The target was thymidylate kinase from Candidatus Kinetoplastibacterium: MIVPGKFITFDGIDGAGKSTQAYWLANFLKSKGIDLVLTREPGGTKLGENIRDLILNTDMFVETETLLLFAARFEHFKKIIEPSLLSGKWVICDRFIDSTYAYQGYGKKLDINLIRDLESWVNFSLQPDITFLFDISFEVMNLRFINNKDLDKFEKKDKLFFDNIRKGYIKRAEIDSKRIKIINAANSINEIQTEIINYINFDRTI

The starting binder was a nanobody: EVQLVESGGGLVQAGGSLRLSCVASGISYLTDFMAWYRQPPGNERDWVATILGKRRKYADSVKGRFTVSRDNAKNTLYLQMNSLEPEDTATYYCWDADFQIWGQGTLVTVSS

Modelled complex:
Amino acid sequence: MIVPGKFITFDGIDGAGKSTQAYWLANFLKSKGIDLVLTREPGGTKLGENIRDLILNTDMFVETETLLLFAARFEHFKKIIEPSLLSGKWVICDRFIDSTYAYQGYGKKLDINLIRDLESWVNFSLQPDITFLFDISFEVMNLRFINNKDLDKFEKKDKLFFDNIRKGYIKRAEIDSKRIKIINAANSINEIQTEIINYINFDRTI
Amino acid sequence: EVQLVESGGGLVQAGGSLRLSCVASGISYLTDFMAWYRQPPGNERDWVATILGKRRKYADSVKGRFTVSRDNAKNTLYLQMNSLEPEDTATYYCWDADFQIWGQGTLVTVSS
Repeated sequence: MIVPGKFITFDGIDGAGKSTQAYWLANFLKSKGIDLVLTREPGGTKLGENIRDLILNTDMFVETETLLLFAARFEHFKKIIEPSLLSGKWVICDRFIDSTYAYQGYGKKLDINLIRDLESWVNFSLQPDITFLFDISFEVMNLRFINNKDLDKFEKKDKLFFDNIRKGYIKRAEIDSKRIKIINAANSINEIQTEIINYINFDRTI
Repeated sequence: EVQLVESGGGLVQAGGSLRLSCVASGISYLTDFMAWYRQPPGNERDWVATILGKRRKYADSVKGRFTVSRDNAKNTLYLQMNSLEPEDTATYYCWDADFQIWGQGTLVTVSS
């Protein structure tokens, strides 16, 4: 009997550097002999990538967006995540359910109970073993992306939206502190990598 | 290694159009948070446009003339540049905020 692989998710505000670290961790674990899949949401399947295009290119109600996100998530879980984990492969997934709580829930003000009901309805057999939540302030993210003189070009509504998402992520981590580990995204790449390794238990006997 | 490669630059007359492409390699997808910058000869790198999910933002100097878009099936970010002016002459770079990487740049020259 094969021991199921580890399910690791990366989450956080856009621009926090989570993709760099997810990519790095995937390569680090492969170098240690771990068979794994690096994937992302929404996406990871042909249908999921088409749904991502719809979400990104079409105006819609937040309820519609959330239903599409869960449709993509269900397809992705059943076709990629679950089979990989059950075969002993690890899965590193760039965004998962916590993103929906943070962005659609706290950011776009969708009723959290709707999201909780959808999560209950899909009733996934396997849950993330650990989630690395990349935390960064709006101001620090902007400095990485747009020089200081361009900060004035973002409206107060943009900052409020990102601050609400950040608060939503922090609330998720408070609820499930055993699963969700907050990473200070302002730390150096090496510091973040060391912290991630310290949380990862790969005592996998040969 | 994750890399960004820009293309589509060249020489164009004022009033003309060009479409720049930025292709991600080493990974099978674009992230949601990307931008275009440009560096005019002898000057600092300036912000041009940002795409963040559904949001598009543009520098005042290009607003109404430039459009940023993406095609996930082709793993490509685009910058459509219309009504080009000599002041648009620069090396254009794409940037990915989540990977924190730059492309190598593509030169655009707008002649009068």

The site included the target's Gly15–Thr20 stretch, a surface around Arg40, Arg52 and Leu56, and aromatic residues such as Tyr103, Phe145 and Phe154. All structures were predicted, and binding changes were computed from them rather than measured. Each variant carried substitutions in the best binder so far, called the template. Numbering ran sequentially along each chain, without an antibody scheme.

## Variant 1

Arg56→Lys changed a CDR2 residue that grazed target Leu56 and Asn57, and Phe99→Tyr a CDR3 ring lying against target Ser19, Thr20 and Tyr23. The variant was predicted to bind about equally well and was not kept. Binder Tyr99 retained the backbone hydrogen bond to target Thr20, and both conservative substitutions seemed tolerated.

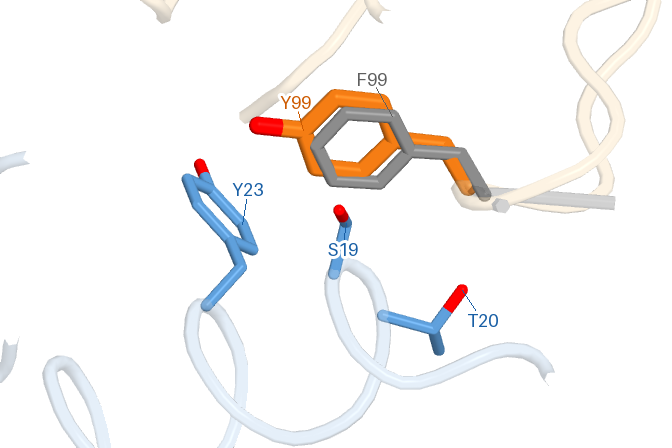
Phe99→Tyr beside target Ser19, Thr20 and Tyr23, with the old side chain gray, the new one orange and target residues blue. Only one of the repeated predictions is pictured each time, with dashes for its possible hydrogen bonds; a bond that most other predictions lack is treated as absent in the text.

## Variant 2

Tyr29→Phe altered a CDR1 contact with target Arg40, while Gly53→Arg replaced a CDR2 residue that brushed target Leu56. The pair was computed to enhance affinity and entered the template. Binder Phe29 stayed on target Arg40, and binder Arg53 reached target Tyr103 and formed a salt bridge with Asp14, despite the target's nearby Arg95. Filling that space plausibly helped, though neither substitution was tested alone.

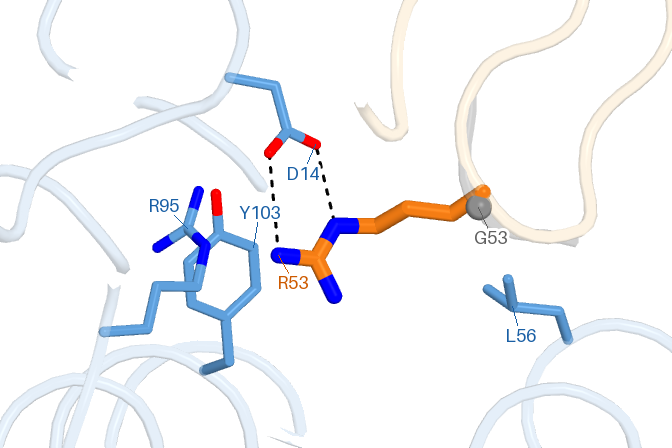
Gly53→Arg with target Asp14, Leu56, Arg95 and Tyr103.

## Variant 3

Ala97→Glu and Asp98→Asn changed CDR3. The alanine had skimmed target Gly15, while the aspartate hydrogen-bonded to target Gly15 and Thr20 and paired with Lys18. A large loss in affinity was predicted, and the template stood. No reliable binding pose emerged, so the cause was uncertain, but shifting the negative charge by one position may have mattered.

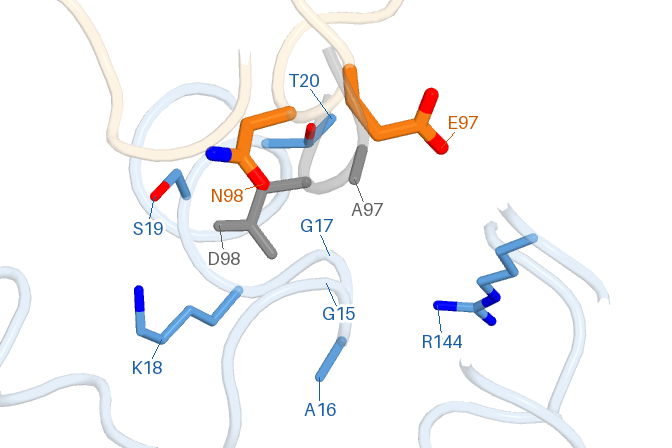
Ala97→Glu and Asp98→Asn with target Gly15–Thr20 and Arg144.

## Variant 4

Asp98→Arg alone replaced the same partner of target Gly15, Lys18 and Thr20. This variant was predicted to bind far worse and was dropped. It could not be placed with confidence. Backbone amides and a lysine generally suit a small anion, so a long cation was probably a poor match.

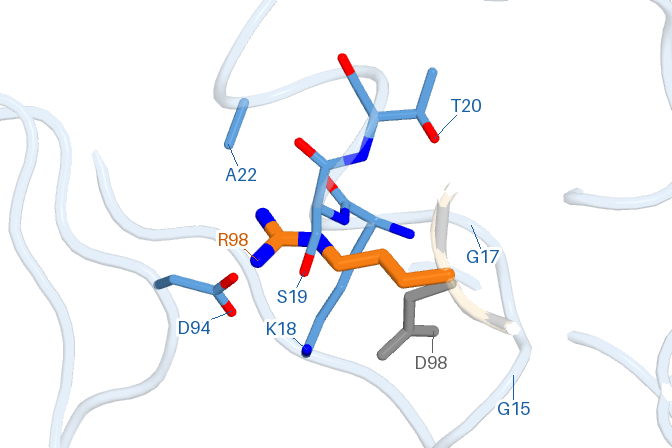
Asp98→Arg laid onto the template's pose, near target Gly15, Lys18 and Thr20.

## Variant 5

Phe29→Pro removed the ring on target Arg40, and Arg53→Met replaced the partner of target Asp14 and Tyr103. The pair was modelled as affinity-reducing and was not kept. Proline still touched target Arg40, while methionine held target Tyr103 but lost Asp14. Either that loss or proline's smaller surface and constrained backbone could have been responsible.

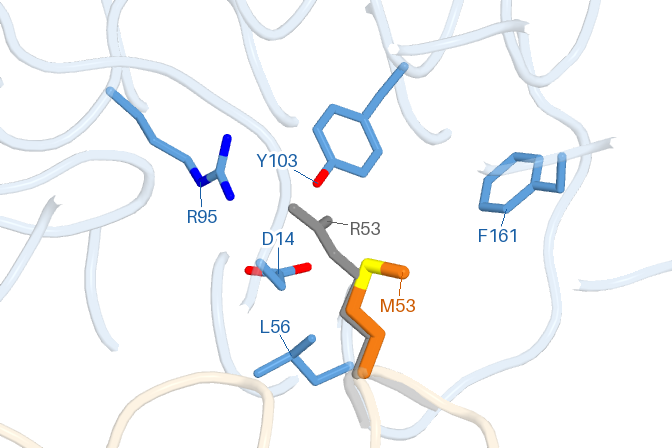
Arg53→Met with target Asp14, Arg95 and Tyr103.

## Variant 6

Arg53→Leu alone changed the residue contacting target Asp14 and Tyr103. Predicted affinity was on a par with the template, which kept its arginine. Leucine nestled against target Asp14, Tyr103 and Phe162. Nonpolar contact and relief from repulsion by target Arg95 may have offset the missing salt bridge.

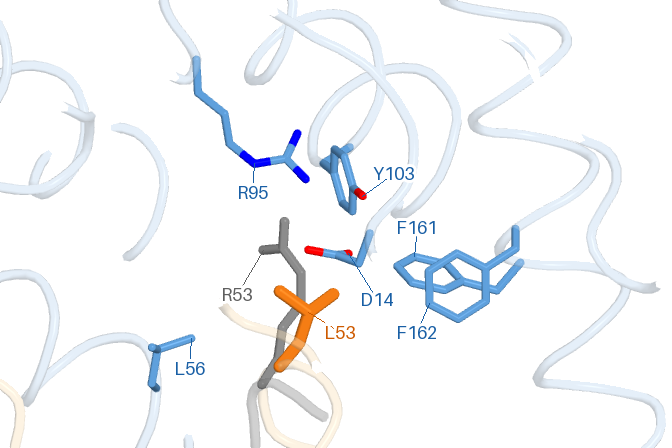
Arg53→Leu with target Asp14, Tyr103 and Phe162.

## Variant 7

Asp32→Phe replaced a CDR1 carboxylate that paired with target Arg52 but sat near the target's acidic Asp14. The variant was predicted to bind better and became the template. The ring rested on target Asp14, Arg52 and Leu56, and the backbone of binder Leu30 gained a hydrogen bond to target Arg52. Broader packing and less repulsion apparently outweighed the lost ion pair.

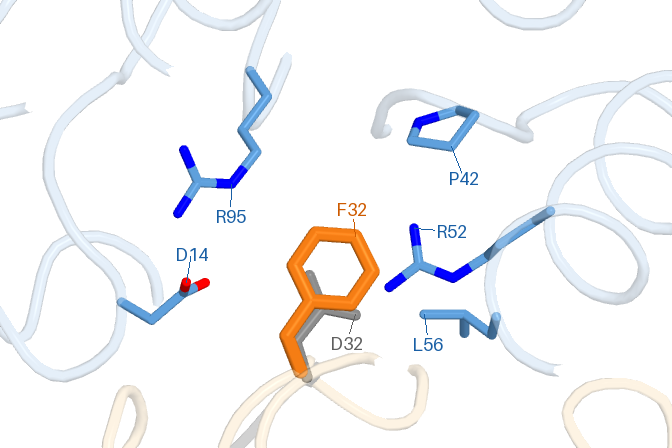
Asp32→Phe with target Asp14, Arg52 and Leu56.

## Variant 8

Arg53→Glu and Arg55→Tyr replaced the CDR2 salt-bridge partners of target Asp14 and Asp158, respectively. Together they were computed to reduce affinity sharply and were discarded. Glutamate left target Asp14 and Tyr103 for Lys108, close to the target's like-charged Glu65. Tyrosine touched target Phe154 and hydrogen-bonded to Asp158. Making this loop less positive probably suited its acidic surroundings poorly.

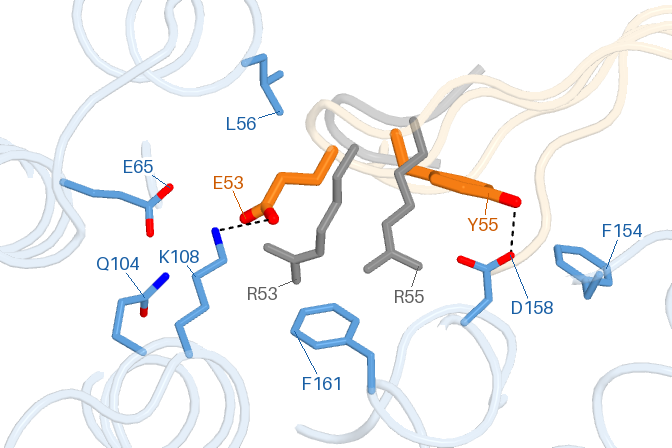
Arg53→Glu and Arg55→Tyr with target Glu65, Lys108, Phe154 and Asp158.

## Variant 9

Ala35→Gly changed a CDR1 residue with no lasting target contact, and Asp98→Trp one hydrogen-bonded to the backbone of target Gly15, Ala16 and Gly17. A large drop in affinity was predicted, leaving the template unchanged. No dependable pose was found. The indole was probably too bulky for that loop, although glycine could also have loosened the binder's fold.

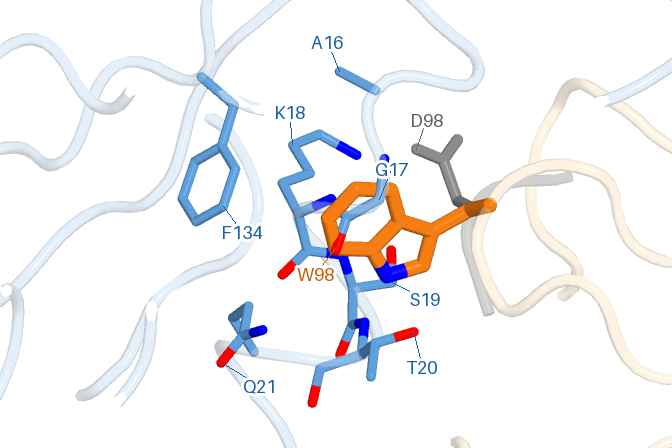
Asp98→Trp laid onto the template's pose, near target Ala16–Gln21.

## Variant 10

Ser28→Met altered a CDR1 residue without a steady partner, and Lys54→Arg a CDR2 residue touching target Leu56 and the Thr58 backbone. The variant was expected to bind better, and both substitutions were carried forward. Methionine remained unengaged, whereas arginine hydrogen-bonded to the target's Ile55 backbone and paired with its Glu65, despite nearby Lys108. These contacts suggested, without proving, that arginine contributed more.

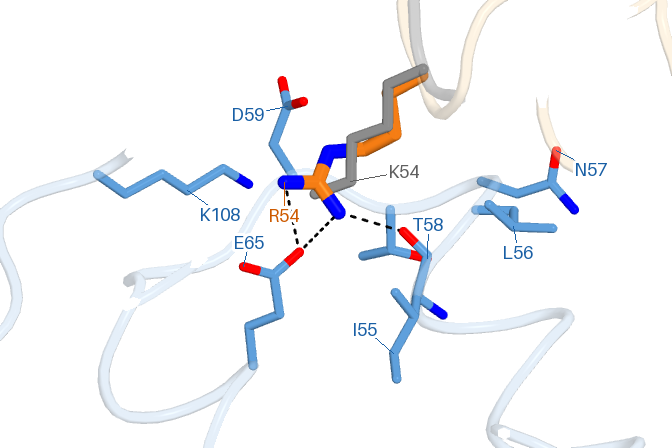
Lys54→Arg with target Ile55, Leu56, Glu65 and Lys108.

## Variant 11

Phe29→Asp replaced the ring now lying on target Arg40 and Asp94. It was modelled as affinity-reducing and was not kept. Aspartate formed a salt bridge with target Arg40 but lost Asp94 and approached the target's Glu49. The ion pair seemingly could not make up for lost packing and added repulsion.

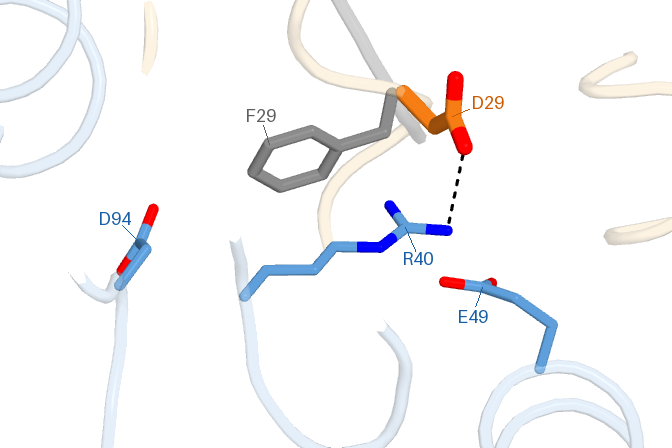
Phe29→Asp with target Arg40, Glu49 and Asp94.

## Variant 12

Arg53→Leu and Arg54→His replaced the partners of target Asp14 and Glu65. Predicted affinity fell far below that of the template, which stayed. Leucine met target Tyr103, Phe161 and Phe162, and histidine held target Ile55 and Leu56, but both salt bridges disappeared. Since leucine had been tolerated earlier, the histidine or the combined loss of charge was the likelier cause.

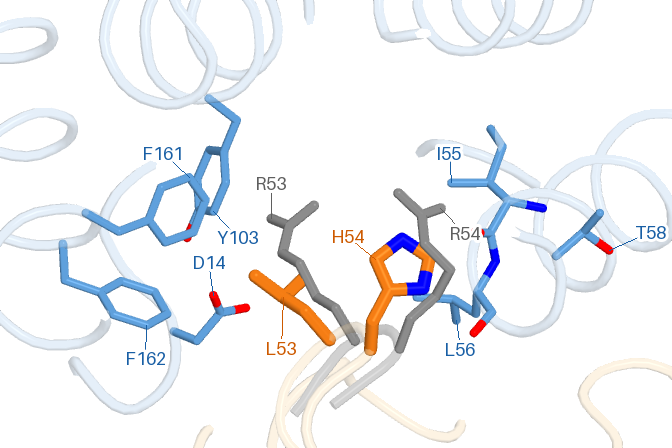
Arg53→Leu and Arg54→His with target Asp14, Ile55, Leu56 and Tyr103.

## Variant 13

Arg55→Lys changed the partner of target Asp158, and Ala97→Pro a residue just reaching target Gly15 and Gly17. The variant was predicted to bind about as well as the template and was set aside. Lysine preserved the salt bridge and proline leaned on target Gly15, so the interface chemistry probably changed little.

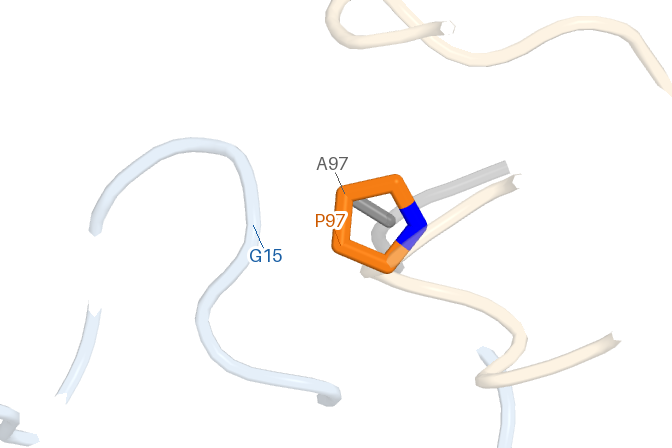
Ala97→Pro beside target Gly15.

## Variant 14

Arg55→Gln replaced the cation at target Asp158, and Asp98→Ser the anion held by target Gly15–Thr20. The pair was computed to be strongly affinity-reducing and was dropped. Both new residues made only glancing contacts, and binder Gln100 lost its hold on target Gly17 and Thr20. Loss of the aspartate's network was a likely cause, though the glutamine may have contributed.

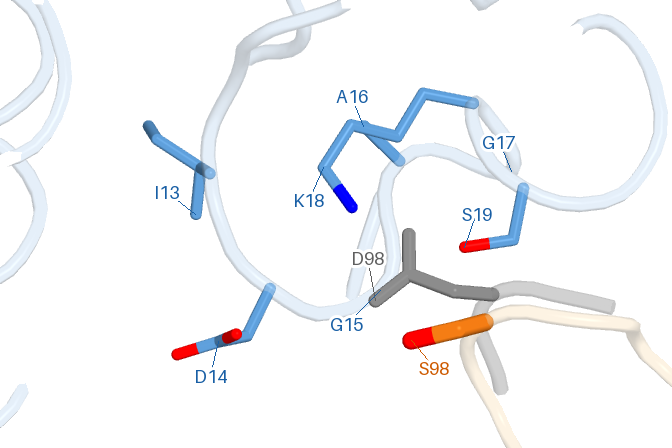
Asp98→Ser with target Ile13–Ser19.

## Variant 15

Phe32→Leu replaced the ring on target Asp14, Arg52 and Leu56, and Phe99→Leu the ring on target Ser19. A loss in affinity was predicted, so the template stood. Binder Leu99 preserved the earlier contacts, but Leu32 reached only target Leu56. This pointed to position 32 needing a broad side chain as well as a nonpolar one.

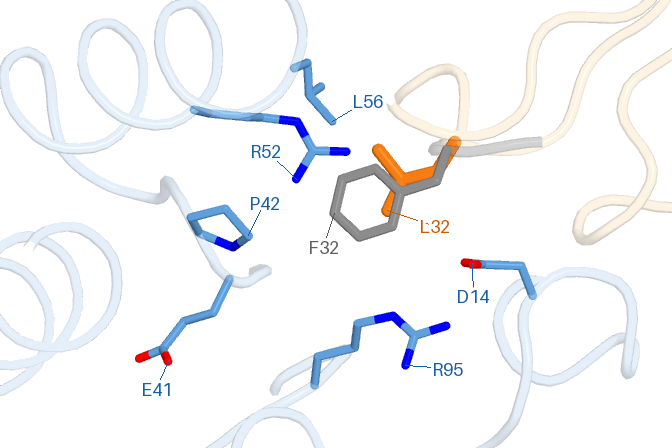
Phe32→Leu with target Asp14, Arg52 and Leu56.

## Variant 16

Phe29→Tyr added a hydroxyl to the ring on target Arg40 and Asp94. The variant was expected to bind about equally well and was not adopted. Tyrosine kept the packing and hydrogen-bonded to target Asp94, while binder Leu30 lost its backbone bond to target Arg40, perhaps an even trade.

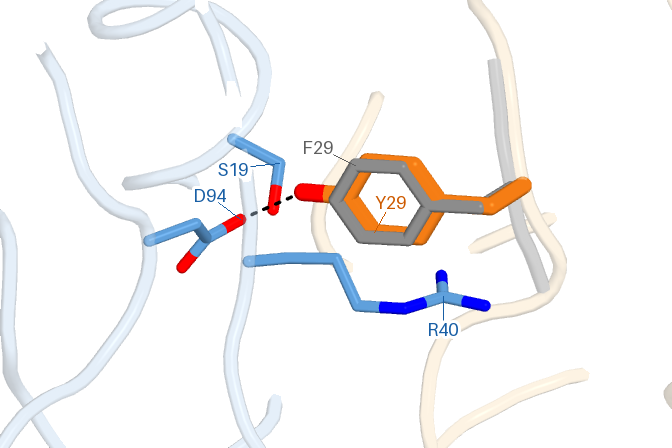
Phe29→Tyr with target Ser19, Arg40 and Asp94.

## Variant 17

Phe29→Trp enlarged the ring on target Arg40 and Asp94, and Lys57→Met replaced a CDR2 salt-bridge partner of target Asp158. The pair was modelled as affinity-enhancing and was kept. Tryptophan extended the packing to target Leu38, while binder Met57 and Leu52 settled on target Phe154. Added nonpolar contact at either site could have explained the gain.

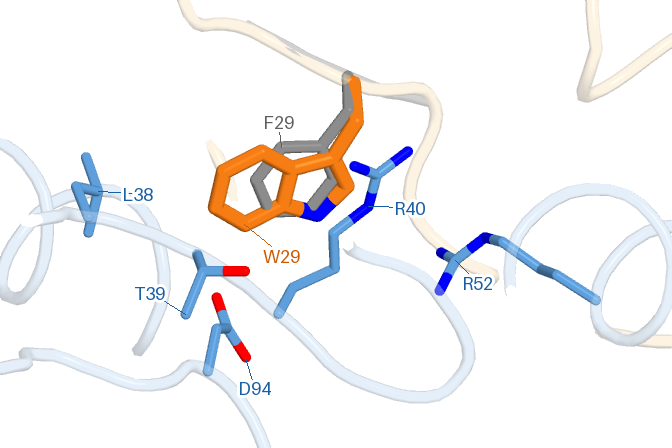
Phe29→Trp with target Leu38, Arg40 and Asp94.

## Final design and target preferences

Variant 17 was the best overall, predicted to bind far better than the start. It carried Ser28→Met, Tyr29→Trp, Asp32→Phe, Gly53→Arg, Lys54→Arg and Lys57→Met.

Its sequence was: EVQLVESGGGLVQAGGSLRLSCVASGIMWLTFFMAWYRQPPGNERDWVATILRRRRMYADSVKGRFTVSRDNAKNTLYLQMNSLEPEDTATYYCWDADFQIWGQGTLVTVSS

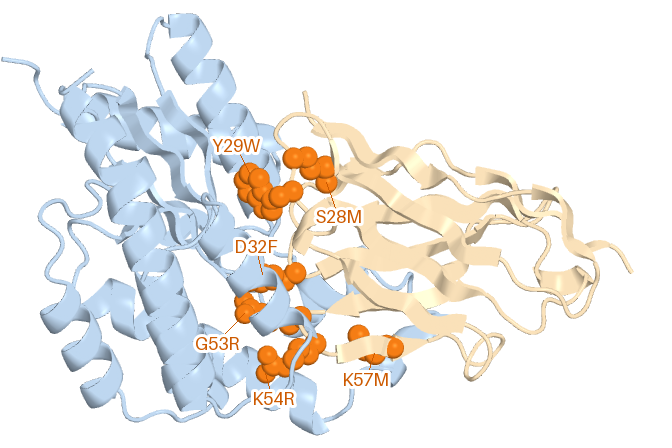
The final complex, with the target pale blue, the binder pale orange and side chains differing from the start as orange spheres.

The predictions most clearly favored keeping binder Asp98, a compact anion against the target's Gly15–Thr20 backbone and Lys18. Every variant replacing it fared far worse, although only arginine was tested alone. In CDR1 they favored aromatic rings at position 29, against target Arg40, and position 32, across target Asp14, Arg52 and Leu56.

In CDR2 they favored cations facing target acids, with arginine at 54 for Glu65 and arginine or lysine at 55 for Asp158. Binder position 53 accepted arginine or leucine against target Asp14 and Tyr103, and 57 accommodated methionine on target Phe154. The predictions argued against shrinking the CDR1 rings, removing several CDR2 arginines together, or giving up aromatic packing merely to gain a salt bridge.